The target is the medium/long-chain acyl-CoA thioesterase YigI from Alphaproteobacteria: MSLVKHEKLSPFVEFLGVEIVHQGDDRVATLLPPQTVLQNRKGDIHGGVLATLLDTTLGMAARGGMEEQAASSTLSLTVNYLSPARGELLCNARCVRRGRSIRFVEGQVTDNRGEVVATAIATFKVFATNNKSADRPRSGLVE

The starting binder is a nanobody: QVQLVESGGGLVQPGRSLRLSCAASGYILILNYNAWYRQAPGKQRELVASIMVRETLGYADSVKGRFTISRDNGKNTVYLQMNSLKPEDTAVYYCNVGSEGYWGQGTQVTVSS

The site is a set of strands and their adjoining loops. The binder's CDR1 lies against the target's Val21, His22 and Thr110, its CDR2 meets Glu19, Glu88 and Leu90, and its CDR3 reaches Arg27 and Gln108. Residues are numbered sequentially along each chain, not by an antibody scheme. Every structure and outcome here is computed, not measured. Each step mutates the best binder so far, called the parent sequence.

Problem: Is Leu31 to Ile, in the binder's CDR1, expected to increase affinity?

Solution: Yes, an increase is expected, and Ile31 is kept. Like leucine, it rests against the target's His22 and Arg27 and hydrogen-bonds through its backbone to Asn92. It also reaches Ala29, so earlier branching may fit this surface better. Meanwhile, the binder's Arg54 trades a backbone hydrogen bond to the target's Glu88 for a salt bridge.

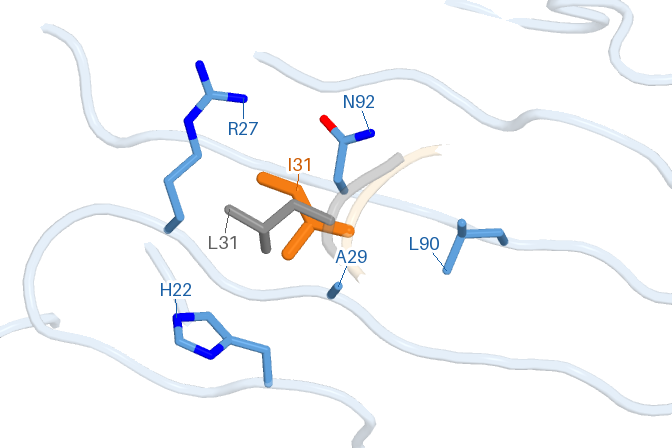
Leu31 to Ile, with the old side chain gray, the new one orange, and the target's His22, Arg27, Ala29, Leu90 and Asn92 blue. Throughout, dashed lines are the polar contacts of just the one model drawn; some don't hold up in repeat predictions, and the text doesn't count them.

Problem: Is the binder worse than the parent sequence after Tyr33 to Val in CDR1, Gly58 to Tyr in CDR2 and Glu100 to Asp in CDR3?

Solution: No, it is predicted to bind better, and all three carry forward. Valine only grazes the target's Thr110 and Gly114, where tyrosine rested. Position 58 makes no lasting contact either way, and Asp100 preserves the salt bridge to the target's Arg27. No single mutation can take the credit.

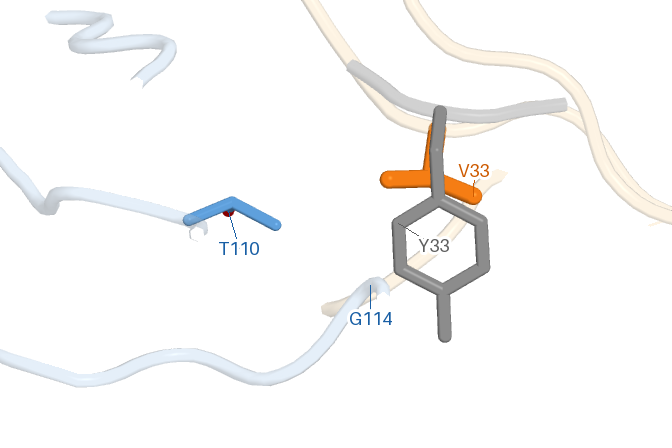
Tyr33 to Val beside the target's Thr110 and Gly114.

Problem: Are Met52 to Asn, Arg54 to His and Leu57 to Thr, all in CDR2, harmful or helpful?

Solution: Very harmful, the prediction suggests, so they are dropped. In the parent sequence, Met52 lies against the target's Leu90, Thr110 and Asp111, Arg54 pairs with Glu19 and Glu88, and Leu57 touches Asn112. The mutant cannot be placed reliably on the target. Losing hydrophobic surface and positive charge together is a plausible cause.

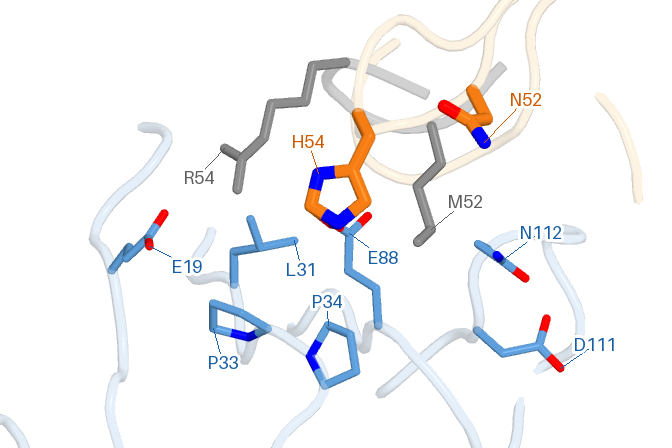
Arg54 to His and Met52 to Asn near the target's Glu19, Leu31, Glu88, Asp111 and Asn112.

Problem: Up, down or flat: predicted binding after Val53 to Pro in CDR2?

Solution: Up, and Pro53 stays. It keeps valine's contact with the target's Leu90 and exchanges the target's Leu31 for Val21. The binder's Leu47, Ser50 and Met52 gain contacts with the loop bearing Asn112 and Arg113, while CDR1 gives up some packing. Proline's rigid ring may settle CDR2 in a favorable position.

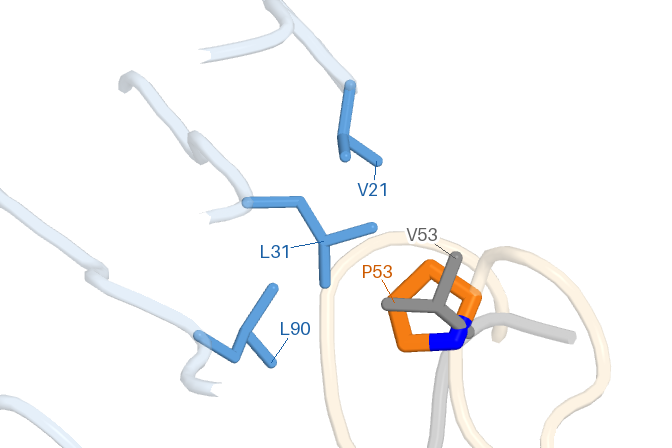
Val53 to Pro among the target's Val21, Leu31 and Leu90.

Problem: Could you assess whether Asp100 to Asn, in CDR3, makes a better or a worse binder?

Solution: A much worse binder is predicted, so Asp100 remains. The salt bridge to the target's Arg27 disappears, and asparagine merely brushes Gln108. Since the two side chains are nearly the same size, the missing charge is the likely cause.

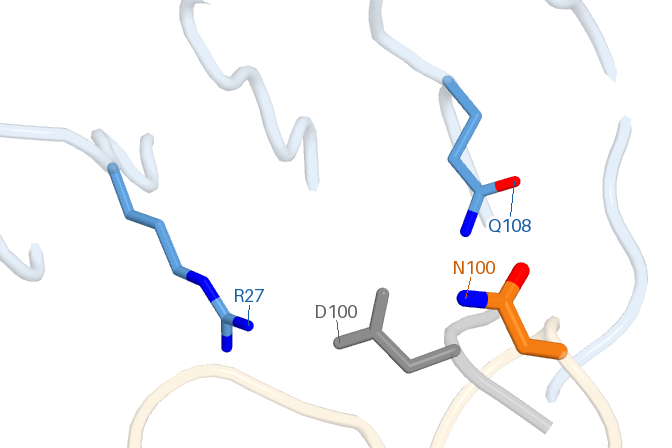
Asp100 to Asn near the target's Arg27 and Gln108.

Problem: Are Leu57 to Thr in CDR2 and Ser99 to Gly in CDR3 expected to increase affinity?

Solution: Yes, an increase is expected, and both join the parent sequence. Position 57 stays clear of the target before and after. Gly99 loses serine's side-chain contacts with the target's Gln108, keeps the backbone hydrogen bond to it, and adds a main-chain bond with Gly114. Glycine may allow a closer approach, though its effect cannot be separated from threonine's.

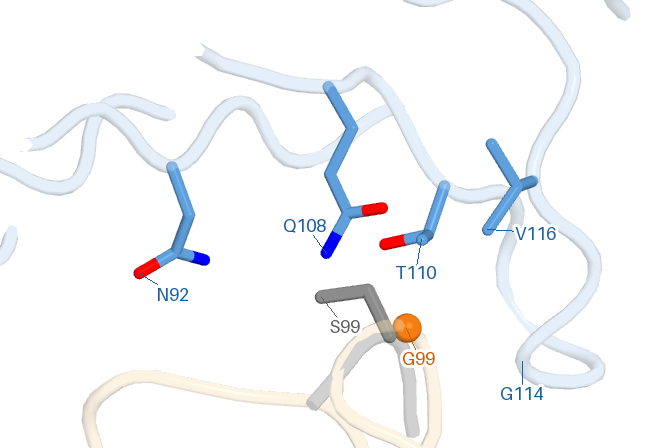
Ser99 to Gly near the target's Gln108, Thr110 and Gly114.

Problem: Is the binder worse after Asn32 to Phe, Val33 to Leu and Asn34 to Val, all in CDR1?

Solution: Yes, it is predicted to bind worse, and the set is discarded. Asn32 touches the target's Leu90, whereas Phe32 lies against Arg27 and Asn92. Leu33 adds the target's Asn112 to valine's contact with Gly114, and position 34 remains out of reach. The binder's Asp100 loses its salt bridge, perhaps because phenylalanine crowds Arg27.

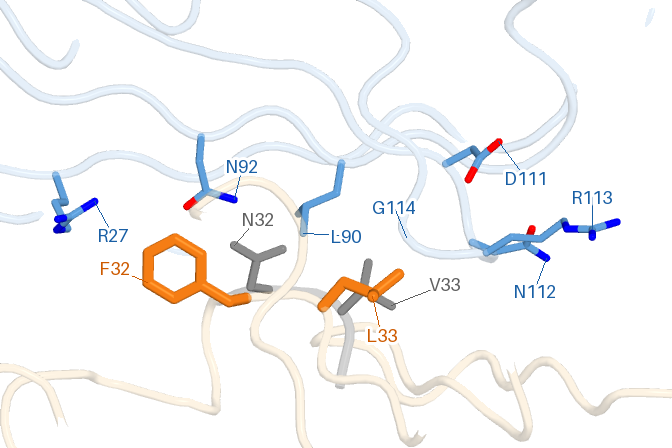
Val33 to Leu and Asn32 to Phe near the target's Arg27, Leu90, Asn92, Asn112 and Gly114.

Problem: Is Gly99 to Asn, in CDR3, harmful or helpful?

Solution: Strongly harmful in the prediction, so glycine stays. Asparagine hydrogen-bonds to the target's Gln108 and presses against Thr110, but glycine's backbone bonds to Gln108 and Gly114 are gone. A side chain this large probably holds the loop too far from the surface.

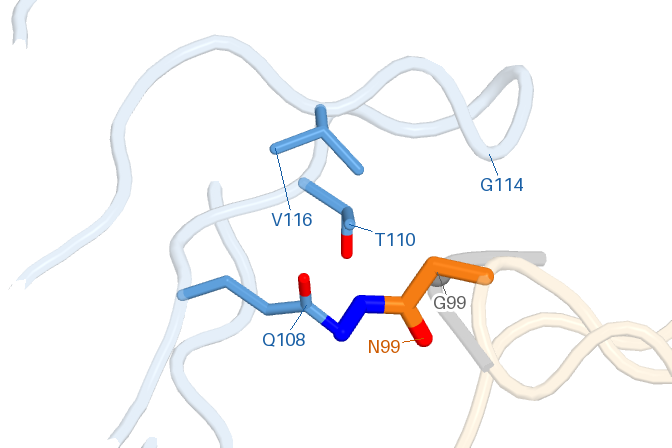
Gly99 to Asn near the target's Gln108, Thr110 and Gly114.

Problem: Up, down or flat: predicted binding after Pro53 to Tyr in CDR2?

Solution: Down, and proline is retained. Tyrosine still meets the target's Val21 but loses Leu90, as does the binder's Asn32, although Met52 moves onto it. With proline also preferred to valine, this spot seems to suit a compact, rigid residue.

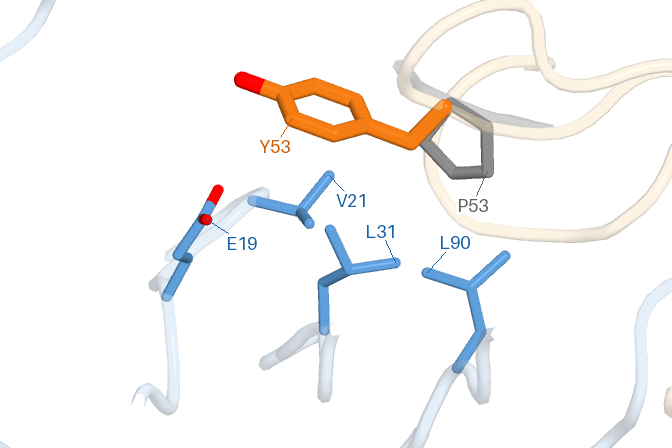
Pro53 to Tyr near the target's Val21, Leu31 and Leu90.

Problem: Would you judge whether Asp100 to Leu, in CDR3, makes a better or a worse binder?

Solution: A worse binder is predicted, and leucine is set aside. Aspartate forms a salt bridge with the target's Arg27 and a hydrogen bond with Gln108, while leucine only skims both. As with asparagine, a neutral side chain seems a poor partner for the arginine.

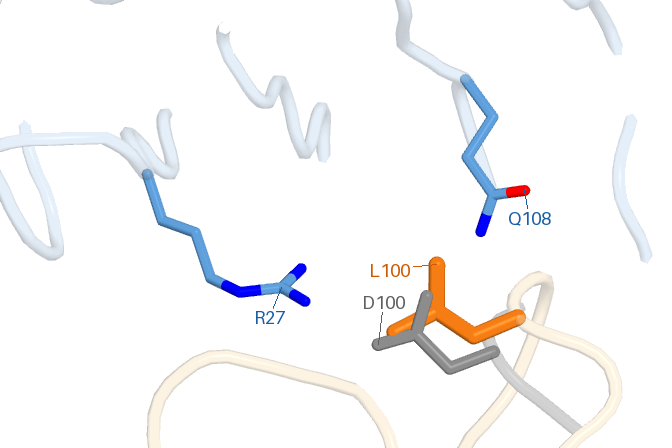
Asp100 to Leu near the target's Arg27 and Gln108.

Problem: Is Tyr27 to Lys, in the binder's CDR1, expected to increase affinity?

Solution: No; a large decrease is expected, so tyrosine stays. It only grazes the target's Arg27, and lysine makes no lasting contact. The binder's Asn32 also leaves the target's Leu90. These small changes hardly explain so large an effect, but the ring may support the shape of CDR1.

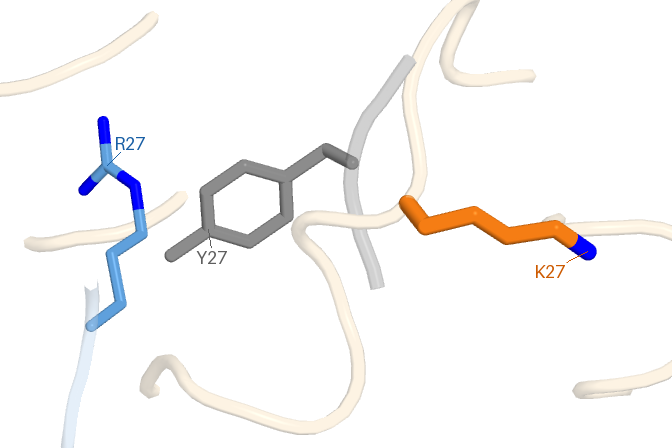
The binder's Tyr27 to Lys beside the target's Arg27.

Problem: Is the binder worse after Met52 to Leu in CDR2?

Solution: Yes, it is predicted to bind worse, and methionine is kept. Both side chains rest against the target's Glu88 and Asn112, so the contacts offer no explanation. Unbranched, flexible methionine may simply fit more comfortably.

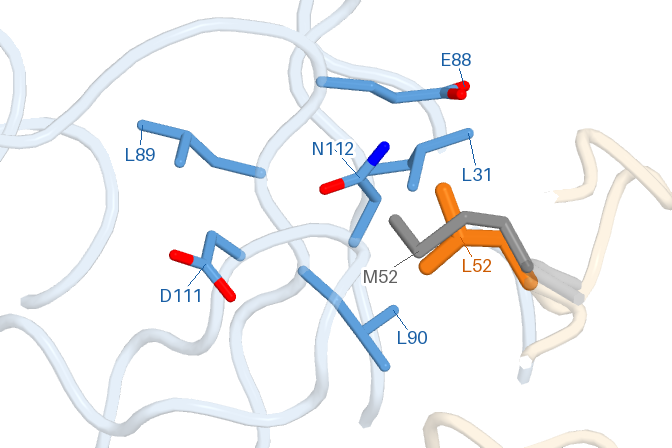
Met52 to Leu near the target's Glu88, Leu90 and Asn112.

Problem: Are Ile28 to Lys in CDR1 and Arg54 to Tyr in CDR2 harmful or helpful?

Solution: Very harmful, by prediction, and neither is kept. Lys28 loses isoleucine's faint contact with the target's His22. Arg54 pairs with the target's Glu19, hydrogen-bonds to the Ile20 backbone and leans on Leu31, whereas tyrosine only brushes Glu19, Ile20 and Val21. Losing arginine is the likelier cause, though it is not tested alone.

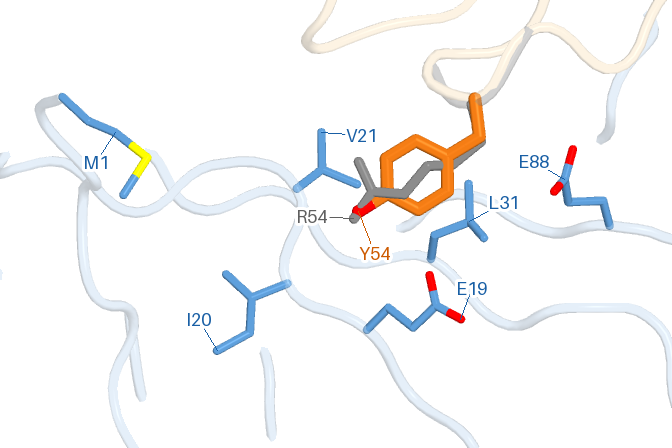
Arg54 to Tyr near the target's Glu19, Ile20, Val21 and Leu31.

Problem: Up, down or flat: predicted binding after Tyr27 to Leu in the binder's CDR1?

Solution: Sharply down, so Tyr27 again remains. Leucine loses the light touch on the target's Arg27, the binder's Asn32 leaves Leu90, and Asp100 loses its salt bridge. Since a neutral replacement suffers as lysine does, charge alone is an unlikely explanation. Tyrosine probably helps position the surrounding loops.

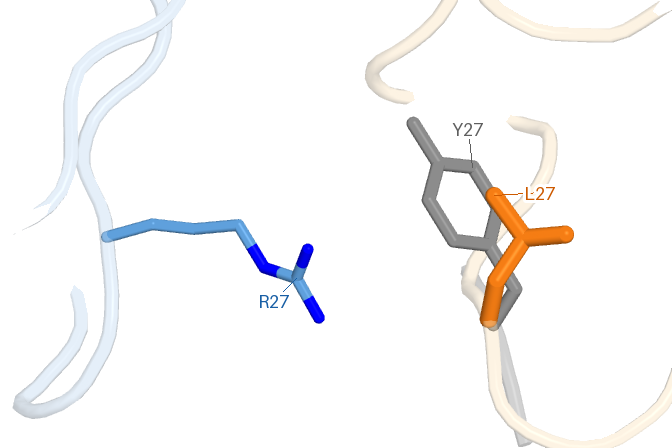
The binder's Tyr27 to Leu beside the target's Arg27.

Problem: Could you assess whether Asn32 to Ser, in CDR1, makes a better or a worse binder?

Solution: A better binder is predicted, and Ser32 is adopted. Asparagine rests on the target's Leu90, while serine only skims Leu90 and Asn92. The binder's Ile31 gains packing against Ala29 and Asn92, although Gly99 loses its backbone bond to Gln108. The smaller side chain may let its neighbor settle closer.

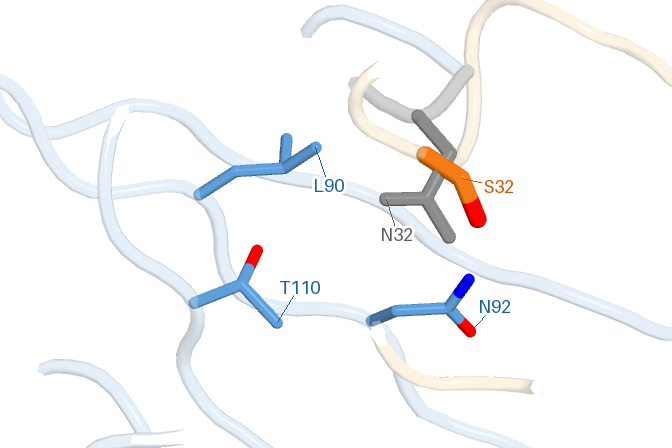
Asn32 to Ser near the target's Leu90, Asn92 and Thr110.

Problem: Is Gly98 to Asp, in CDR3, expected to increase affinity?

Solution: No; a large decrease is expected, and glycine stays. Gly98 lies lightly against the target's Thr110 and Gly114, while aspartate forms hydrogen bonds with Asn92 and Gln108. However, the binder's Asp100 loses both Arg27 and Gln108, and Ile31 loses its packing against Asn92. The new acid appears to displace more valuable interactions.

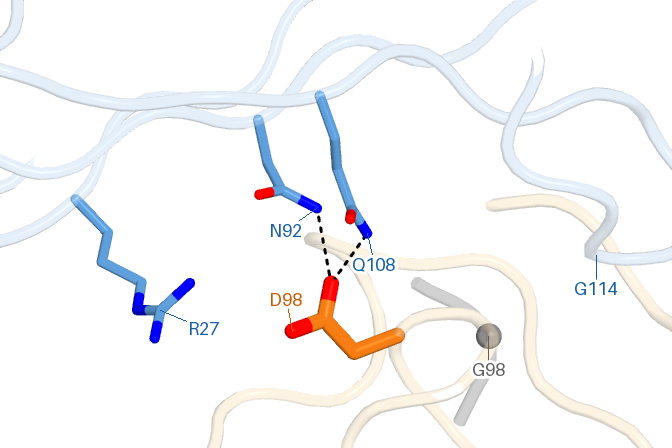
Gly98 to Asp near the target's Arg27, Asn92, Gln108 and Gly114.

The best design overall is the one produced by the Asn32 to Ser step: QVQLVESGGGLVQPGRSLRLSCAASGYILIISVNAWYRQAPGKQRELVASIMPRETTYYADSVKGRFTISRDNGKNTVYLQMNSLKPEDTAVYYCNVGGDGYWGQGTQVTVSS

It carries Ile31, Ser32, Val33, Pro53, Thr57, Tyr58, Gly99 and Asp100. Its interface is modelled with confidence, and it is predicted to bind far better than the start.

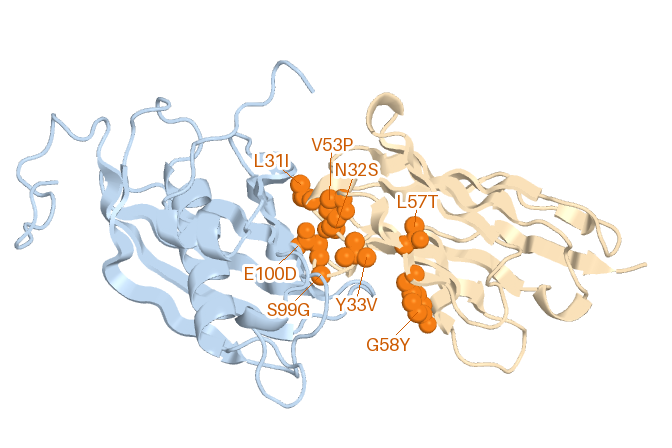
The final complex, with the target pale blue, the binder pale orange and side chains that differ from the start as orange spheres.

Against this target, the predictions favor two charge pairs: an acid at binder position 100 for the target's Arg27 and, less directly tested, arginine at 54 for Glu19. They also favor well-fitted nonpolar residues: isoleucine at 31 against the target's His22, Arg27, Ala29 and Asn92, proline at 53 against Val21 and Leu90, and methionine at 52 against Glu88 and Asn112. The binder's Leu47, Ser50 and Tyr58 add contacts along the target's Asn112 and Arg113.

Small residues are preferred at binder positions 32, 98 and 99, and tyrosine at 27 despite its minimal contact. The changes to avoid are neutralizing position 100, putting a bulky ring at 53, and replacing the CDR3 glycines with larger polar residues, whose new hydrogen bonds come at the expense of existing ones.